# Designing a minibinder against 6-carboxy-5,6,7,8-tetrahydropterin synthase

The target was 6-carboxy-5,6,7,8-tetrahydropterin synthase.

Target sequence: MYNKLIDVTKTFTFDSAHHLENYDGDCKYLHGHTYKLEITVRGKTDDCGMVIDFSELKAIVKKEVIKPLDHRYLNEVLDFNPTCENMIVWIFNKLEGLLKKERYWLQKIVLWETPTSFATLEKEQYDVES

Starting binder sequence: NEPPSEEELERRRERFAMHMAVLLELAEKYKGRPDFEEWLERDLRNAISFALYGQSADDDDAR

Predicted starting complex, target first:
């Protein structure tokens, strides 16, 4: 047991359709994305040598984020304009309390909207008040 | 090049089916609009692109 802080990351994908409100461009039409979601938990290893069991992380994220969004029309299921910036905050809100323990916490989310475009939200940024 | 895998084919079907279900629902709302056919064409093109590539209109900058 090395008693070090380690980041562990699991990735997910989901397919959703949306349109963007208050935007005068092509994004106002119904269109879809394959989103790639990276979830990073930081913590110390337990007696089994794990920060968090990847199966447990997978179950939480699939239940709270993937199942509500995958194969869905985002404007119907989310009550805000579904930009990746707004979505990544919503995802952090859904997961933060569930991935918070004495030994580990949700450190970072990355949400890819296209293969080349993504948003990042880190715990320190998430905790900043406006 | 290589033909798509069974997993890729199933993912294409799922993306297309999902997009079409939403499009059919929205088409009922749009049918009275003077620009209905333009909306329909754009939404259909987006559905095909999404099925094939996981994004609309093959555009890496799409929001």
């Amino acid at each position: 047991m090395y008693n070090k802080l380690i980041d562990v990351t699991k990735t997910f994908t989901f397919d959703s359709a949306h349109h963007l409100e208050n935007y005068d461009g092509d994004c106002k039409y119904l269109h879809g994305h394959t989103y790639k979601l990276e979830i990073t938990v930081r913590g110390k290893t337990d007696d089994c040598g794990m920060v968090i069991d990847f199966s447990e992380l997978k179950a939480i994220v699939k239940k709270e984020v993937i199942k509500p969004l995958d194969h869905r029309y985002l404007n119907e299921v989310l009550d805000f304009n579904p930009t990746c910036e707004n979505m990544i905050v919503w995802i952090f809100n859904k997961l933060e309390g569930l991935l918070k323990k004495e030994r580990y916490w949700l450190q970072k989310i990355v949400l890819w909207e296209t293969p080349t475009s993504f948003a990042t939200l880190e715990k320190e940024q998430y905790d900043v008040e406006s | 090049n290589e033909p798509p895998s069974e997993e890729e084919l199933e993912r294409r079907r799922e993306r297309f089916a999902m997009h079409m279900a939403v499009l059919l629902e929205l088409a009922e709302k749009y049918k009275g609009r003077p620009d209905f056919e333009e909306w329909l064409e754009r939404d259909l093109r987006n559905a095909i692109s999404f099925a094939l590539y996981g994004q609309s209109a093959d555009d890496d900058d799409a929001r």

Nothing was measured in a laboratory: the structures were predicted, and each effect was judged from the computed interface.

## The first helix and its partners at the interface

Round 1 made the substitutions M18->W, H19->K and R63->N in the starting binder. They were expected to reduce affinity greatly and were discarded. The binder's terminal R63 had formed salt bridges with target E85 and E113, which neutral asparagine cannot reproduce. In the first helix, M18 had rested against target S16, A17 and H71, and binder H19 against target L30 and H31. The variant could not be placed reliably on the target, so lost charge pairing and crowding remained only possible explanations.

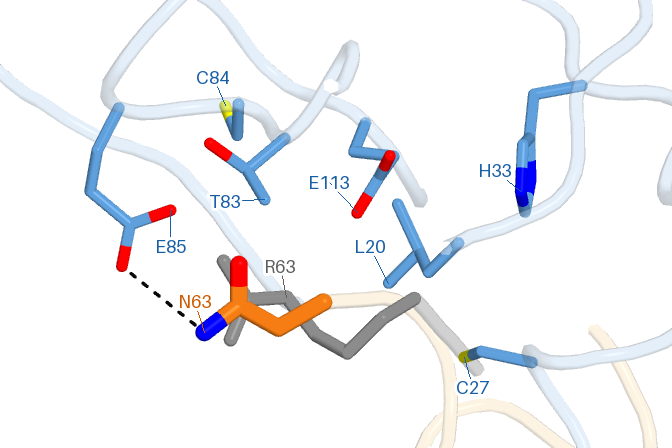
Binder R63->N near target E85 and E113, with the old side chain gray, the new one orange and target residues blue. Only one of the repeated predictions is pictured each time, with dashes for its possible hydrogen bonds; only those that persist from model to model count as bonds in the text.

Round 2 combined L26->N in the first helix with R42->F and F50->Y in the second. Predicted affinity hardly moved, and the starting design stayed. N26 lost leucine's contact with target L30, while F42 gave up a salt bridge to target D26. Y50 kept a ring against target G32 and H33 and added a hydrogen bond to the backbone of target S16. Gains and losses may have cancelled.

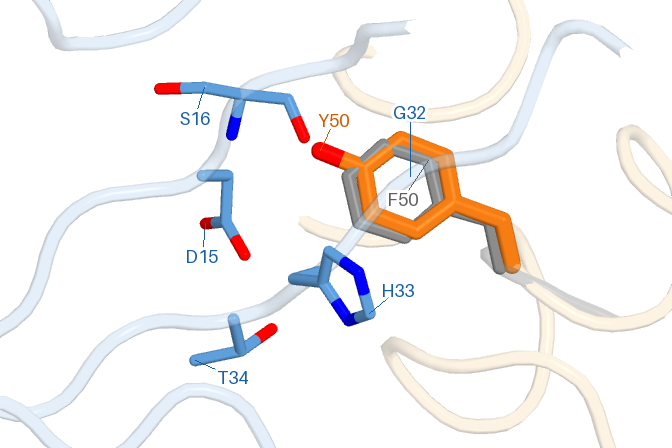
Binder F50->Y beside target D15, S16, G32 and H33.

Round 3 tried M18->I alone, which was expected to leave affinity about the same and was not kept. The branched isoleucine still met target H71 but touched D15 in place of S16 and A17, apparently an even exchange.

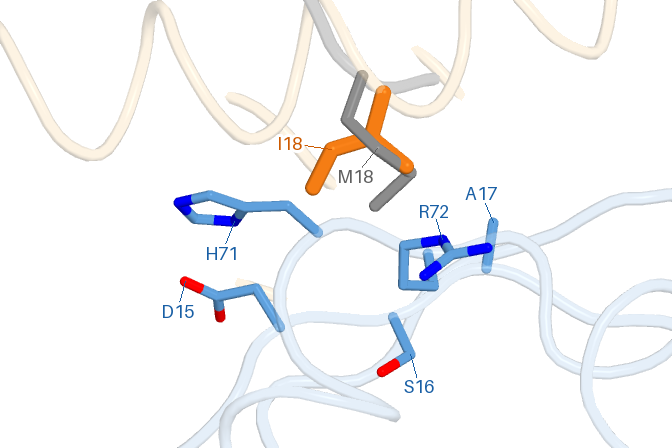
Binder M18->I with target D15, S16, A17 and H71.

In round 4, binder H19->F was expected to enhance affinity, and the variant became the best design so far. Phenylalanine preserved histidine's contacts with target L30 and H31 and also reached A17 and G32. A larger, nonpolar ring probably covered this patch better, without burying polar nitrogens that need hydrogen-bond partners.

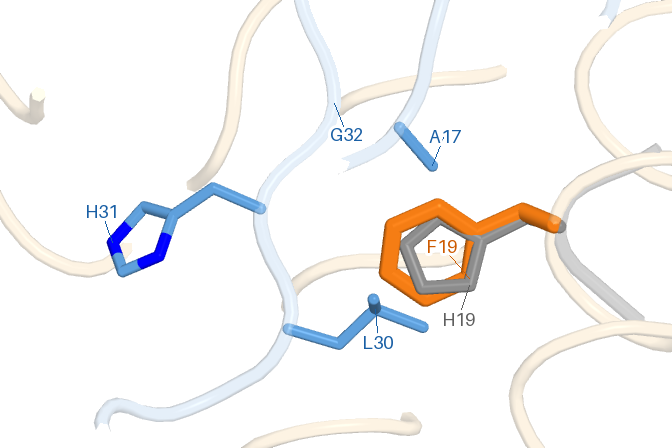
Binder H19->F with target A17, L30, H31 and G32.

Round 5 introduced M18->F, F19->M and, in the tail, A62->S. Together they were expected to enhance affinity, and all were carried forward. F18 retained methionine's partners and added target R72, while M19 lay against target A17 and L30, a smaller patch than the ring had covered. S62, like alanine, only grazed the target. Elsewhere, binder D60 gained contacts with target T116 and S117, and binder G54 lost a backbone hydrogen bond to target T34. A ring beside a flexible side chain may have fitted better in this order, but neither was tested alone.

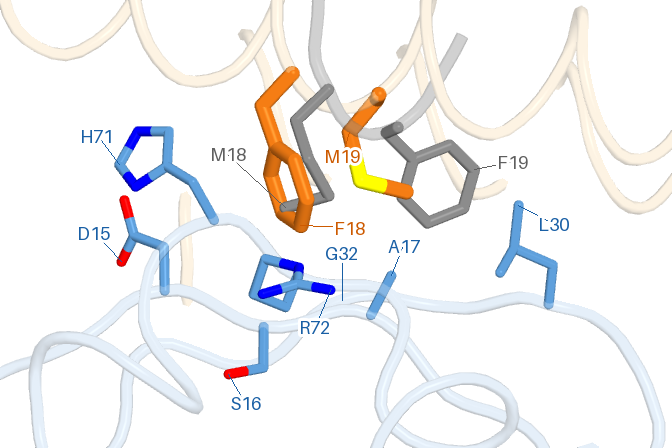
Binder M18->F and F19->M near target A17, L30, H71 and R72.

Round 6 paired F18->L with L26->Y. No appreciable change in affinity was expected, so neither was adopted. L18 touched the same target residues as phenylalanine, suggesting that an aliphatic group could serve there. Y26 left target L30 and formed hydrogen bonds with target H19 and Y73. Such bonds replace bonds to water, which may explain why they brought no evident gain.

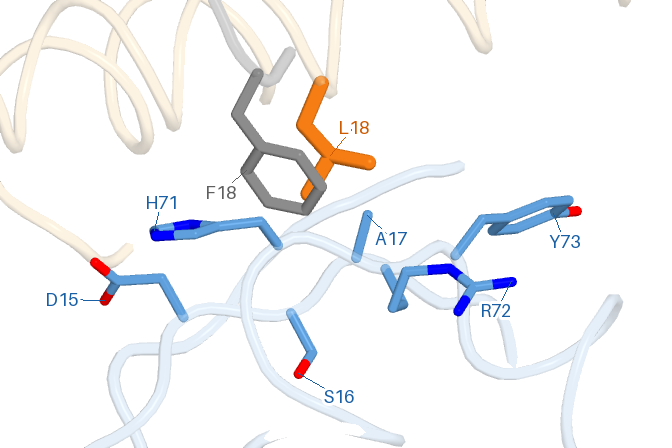
Binder F18->L with target S16, A17, H71 and R72.

## The two helices and the following loop

Round 7 repeated F18->L, now with F50->V. This pair was expected to reduce affinity sharply and was dropped. No dependable bound arrangement emerged, so the new contacts were unknown. F50 had covered target D15, G32 and H33, a surface that short, branched valine might not reach. Because L18 had been tolerated in round 6, suspicion fell on V50, although the combination could have been responsible.

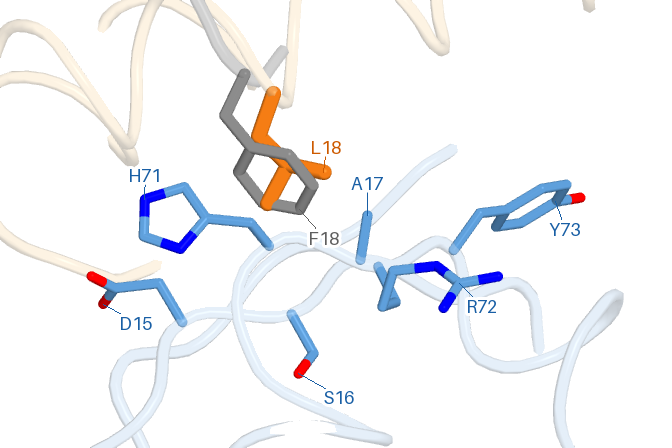
Binder F18->L near target D15, A17, H71 and Y73.

The substitutions of round 8, E14->D and D43->G, were expected to enhance affinity and were retained. In the first helix, E14 had only brushed target H71, whereas the shorter aspartate settled against it and formed a hydrogen bond, despite the nearby negative charge of target D15. In the second helix, glycine surrendered a hydrogen bond to the backbone of target L30. Binder M19 gained target H31 and G32, and binder E38 replaced W39 against target Y29. The helices may have reseated, with either substitution contributing.

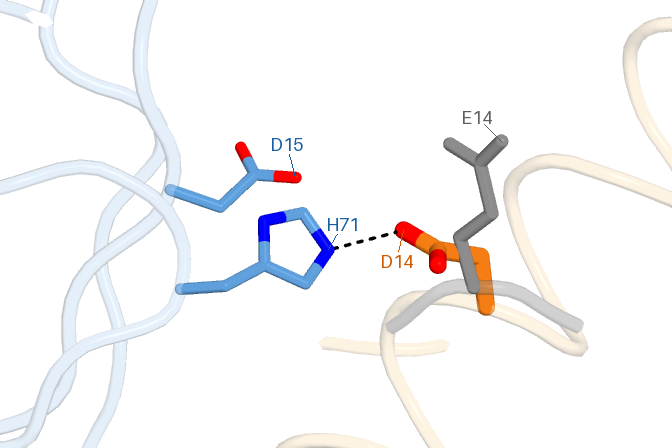
Binder E14->D with target D15 and H71.

Round 9 made Q55->D in the loop after the second helix. It was expected to enhance affinity and joined the best design so far. Glutamine had leaned only on target P115. Aspartate also met target H33 and T114, with hydrogen bonds to H33 and the backbone of T34. Its short carboxylate probably sat at a suitable distance to accept these bonds and steady the loop. Farther along, the backbone of binder R63 gained hydrogen bonds to target H18 and H33.

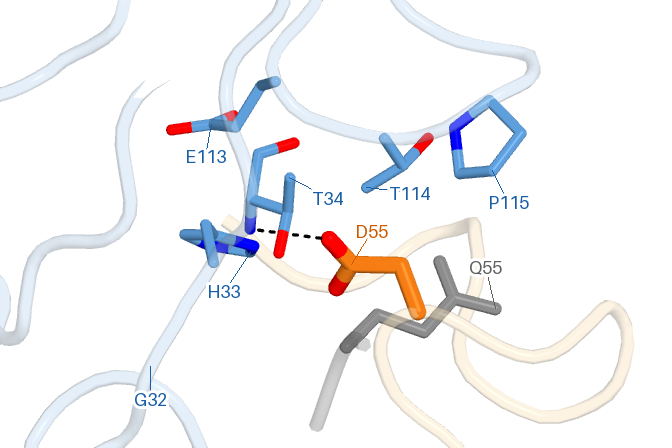
Binder Q55->D among target H33, T34, T114 and P115.

Round 10 tested L26->Q, which left predicted affinity essentially unchanged and was set aside. Glutamine stayed against target Y73 but traded contact with target L30 for a hydrogen bond to E76. Binder K29 also formed a salt bridge with that glutamate, so polar contacts seemed to compensate for the hydrophobic one.

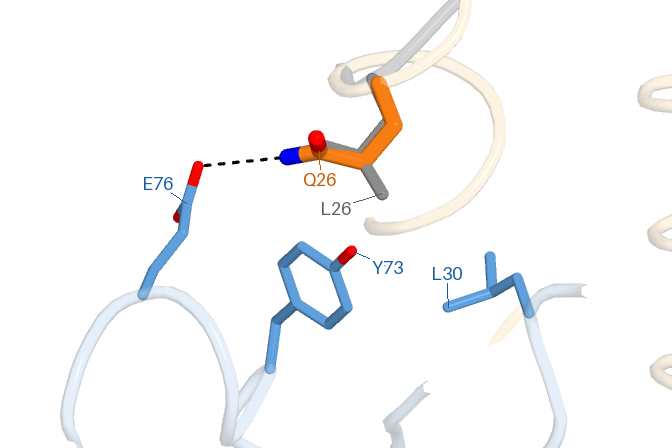
Binder L26->Q with target L30, Y73 and E76.

Round 11 brought together V22->L, N46->I and F50->H, a set that was expected to reduce affinity substantially and was rejected. L22 lost valine's contact with target A17. Isoleucine could not supply the hydrogen bond from N46 to the backbone of target L30. H50 bonded to the backbone of target G32 but no longer reached D15. The salt bridge from binder R11 to target D15 and the hydrogen bond from binder D14 to target H71 also vanished. The losses spanned both helices and could not be assigned to one substitution.

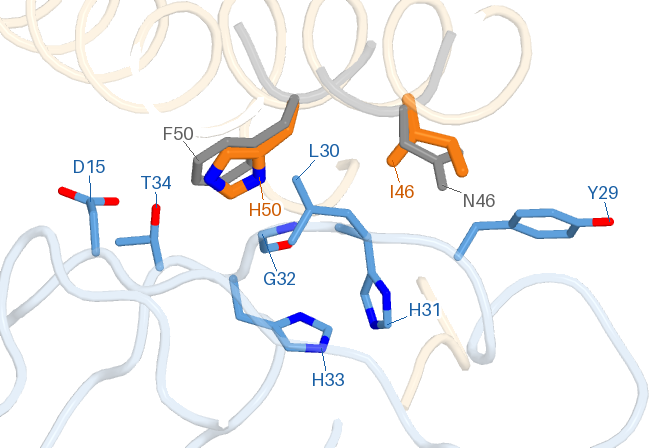
Binder F50->H and N46->I near target D15, L30, H31, G32 and H33.

## The chain ends and the helical face

In round 12, P3->E near the amino terminus was expected to have little effect on affinity, and proline stayed. Neither side chain made lasting contact with the target. Binder M19 regained target L30, without evident benefit.

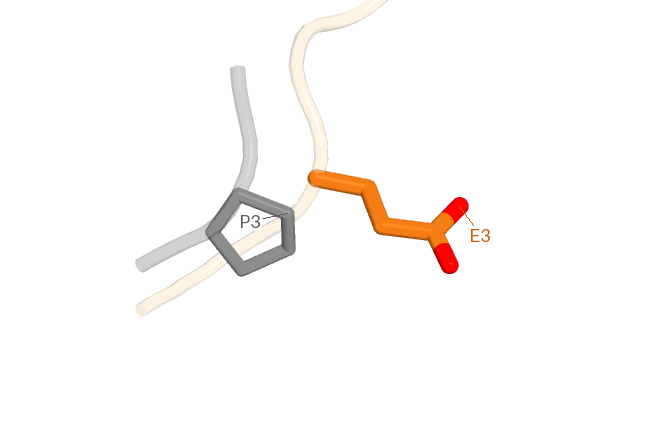
Binder P3->E, with no target residue close enough to be drawn.

Round 13 placed E38->L and F50->S in the second helix. They were expected to reduce affinity and went no further. L38 still touched target Y29 but lacked glutamate's hydrogen bond to it. Small, polar S50 made no persistent contact, and binder D55 lost its bond to the backbone of target T34. Removing the ring plausibly left a gap and loosened the loop, though L38 may have shared the cost.

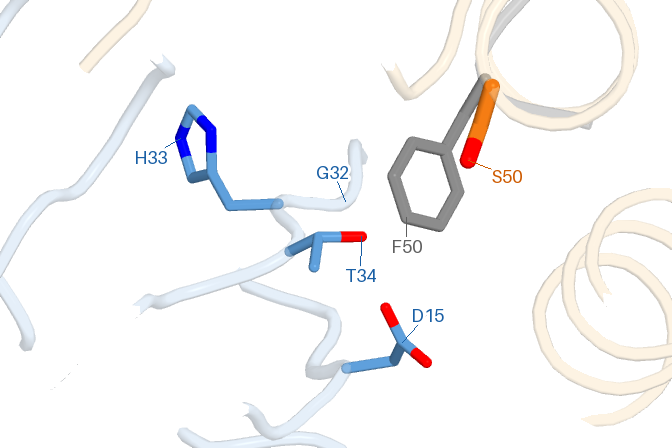
Binder F50->S with target D15, G32, H33 and T34.

Round 14 restored earlier residues through F18->M, M19->F and D55->Q. Since this was expected to reduce affinity, the best design so far stood. M18 lost target D15, A17 and R72, F19 exchanged target G32 for L30, and Q55 retained only target P115. The result agreed with rounds 5 and 9, and the latter suggested that losing aspartate's hydrogen bonds was part of the cause.

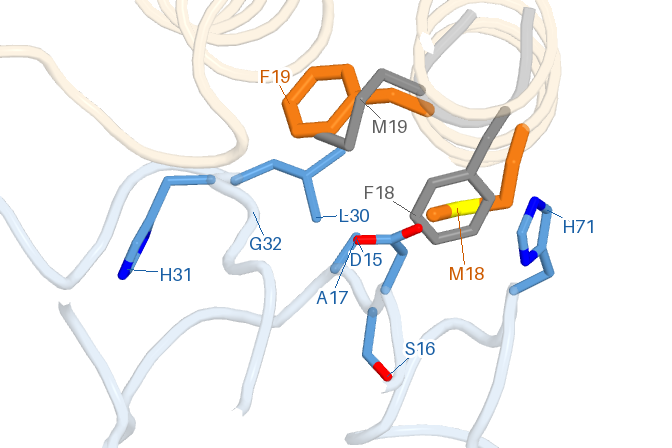
Binder F18->M and M19->F near target S16, A17, L30, H31 and H71.

With R11->T, D14->Y and D60->N, round 15 was expected to reduce affinity, and none was kept. Short T11 lost arginine's salt bridge to target D15 and hydrogen bond to T34, although binder R15 took over both. Y14 touched target H71 without a hydrogen bond. In the tail, N60 merely skimmed target T114 and T116, to which D60 had been hydrogen-bonded. Any of these lost polar contacts could have mattered.

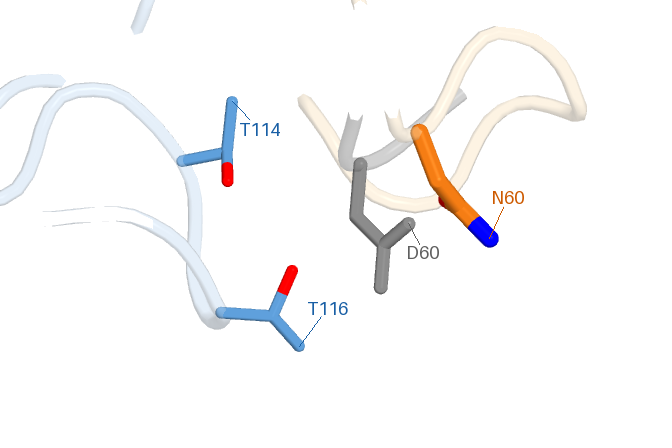
Binder D60->N beside target T114 and T116.

Round 16 made the single reversion S62->A. Affinity was expected to remain similar, and serine was left in place. Both residues made only glancing contact around target H33, E113 and T114. This suggested that the gain in round 5 had come mainly from binder positions 18 and 19.

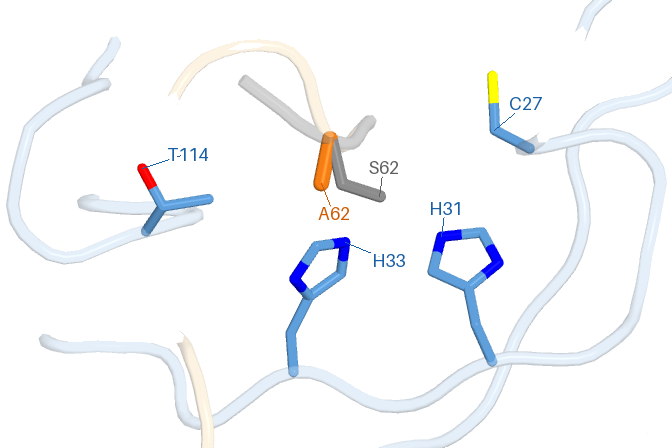
Binder S62->A near target C27, H31, H33 and T114.

Round 17 coupled L23->F in the first helix with F50->L. The pair was expected to reduce affinity greatly and was discarded. F23 kept leucine's contact with target L30, while L50 met target G32 and H33 but not D15. Binder R11 lost its salt bridge, and binder D55 its bond to target T34. Leucine may have been a poor replacement for a flat ring over glycine, though added bulk at position 23 could also have contributed.

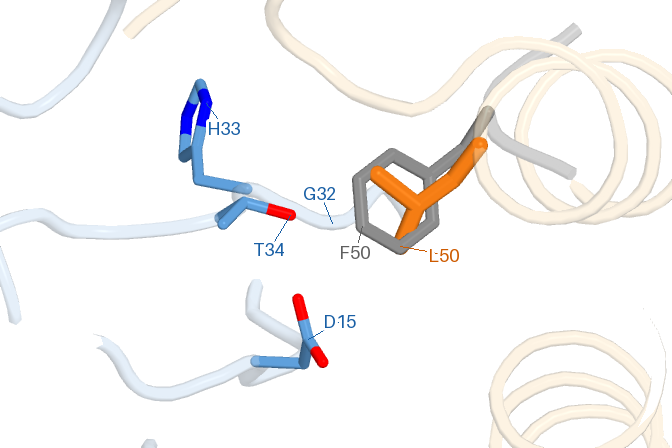
Binder F50->L with target D15, G32, H33 and T34.

Round 18 tried E38->N, which was predicted to be neutral for affinity and was not adopted. The shorter asparagine lay less closely against target Y29 but preserved the hydrogen bond, suggesting that this position did not need a negative charge.

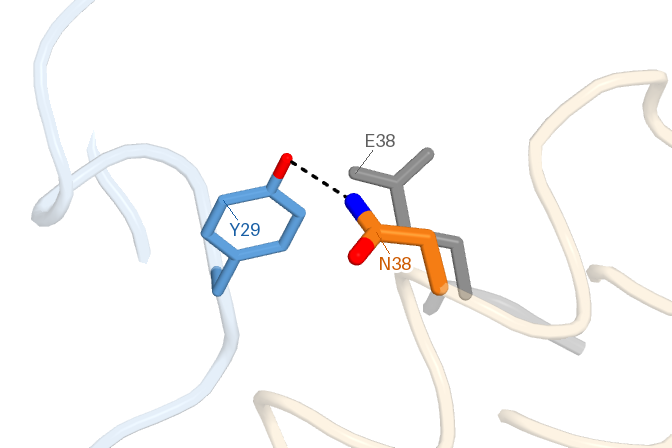
Binder E38->N beside target Y29.

## The whole interface

The best design overall came from round 9 and differed from the start by E14->D, M18->F, H19->M, D43->G, Q55->D and A62->S. Together these were expected to enhance affinity greatly, and the interface was predicted with confidence.

Final binder sequence: NEPPSEEELERRRDRFAFMMAVLLELAEKYKGRPDFEEWLERGLRNAISFALYGDSADDDDSR

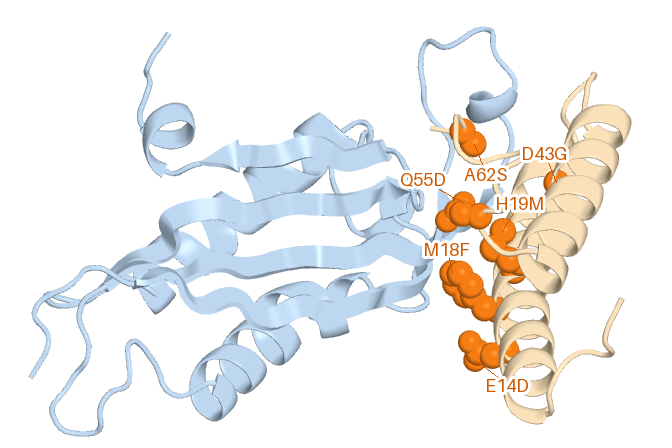
The final complex, with the target pale blue, the binder pale orange and side chains that differ from the start as orange spheres.

The predictions favored large hydrophobic side chains at binder positions 18 and 19, over target A17, H31 and H71, with V22 and L23 nearby against target L30. They also favored a six-membered aromatic ring at position 50, over target G32 and H33. A variant with tyrosine there held level, whereas those with valine, histidine, serine or leucine all fared worse, although each carried other substitutions.

Around this core, the clearest polar preference was aspartate at binder position 55, bonded to target H33 and T34. The favored design also paired binder R11 with target D15, D14 with target H71, N46 with the backbone of target L30, D60 with target T114 and T116, and R63 with target E85 and E113, though these positions were never varied alone. Binder positions 3, 26 and 62 tolerated the changes tried. Overall, the predictions argued against shrinking the side chain at position 50, returning position 55 to glutamine, or stripping away several polar anchors at once.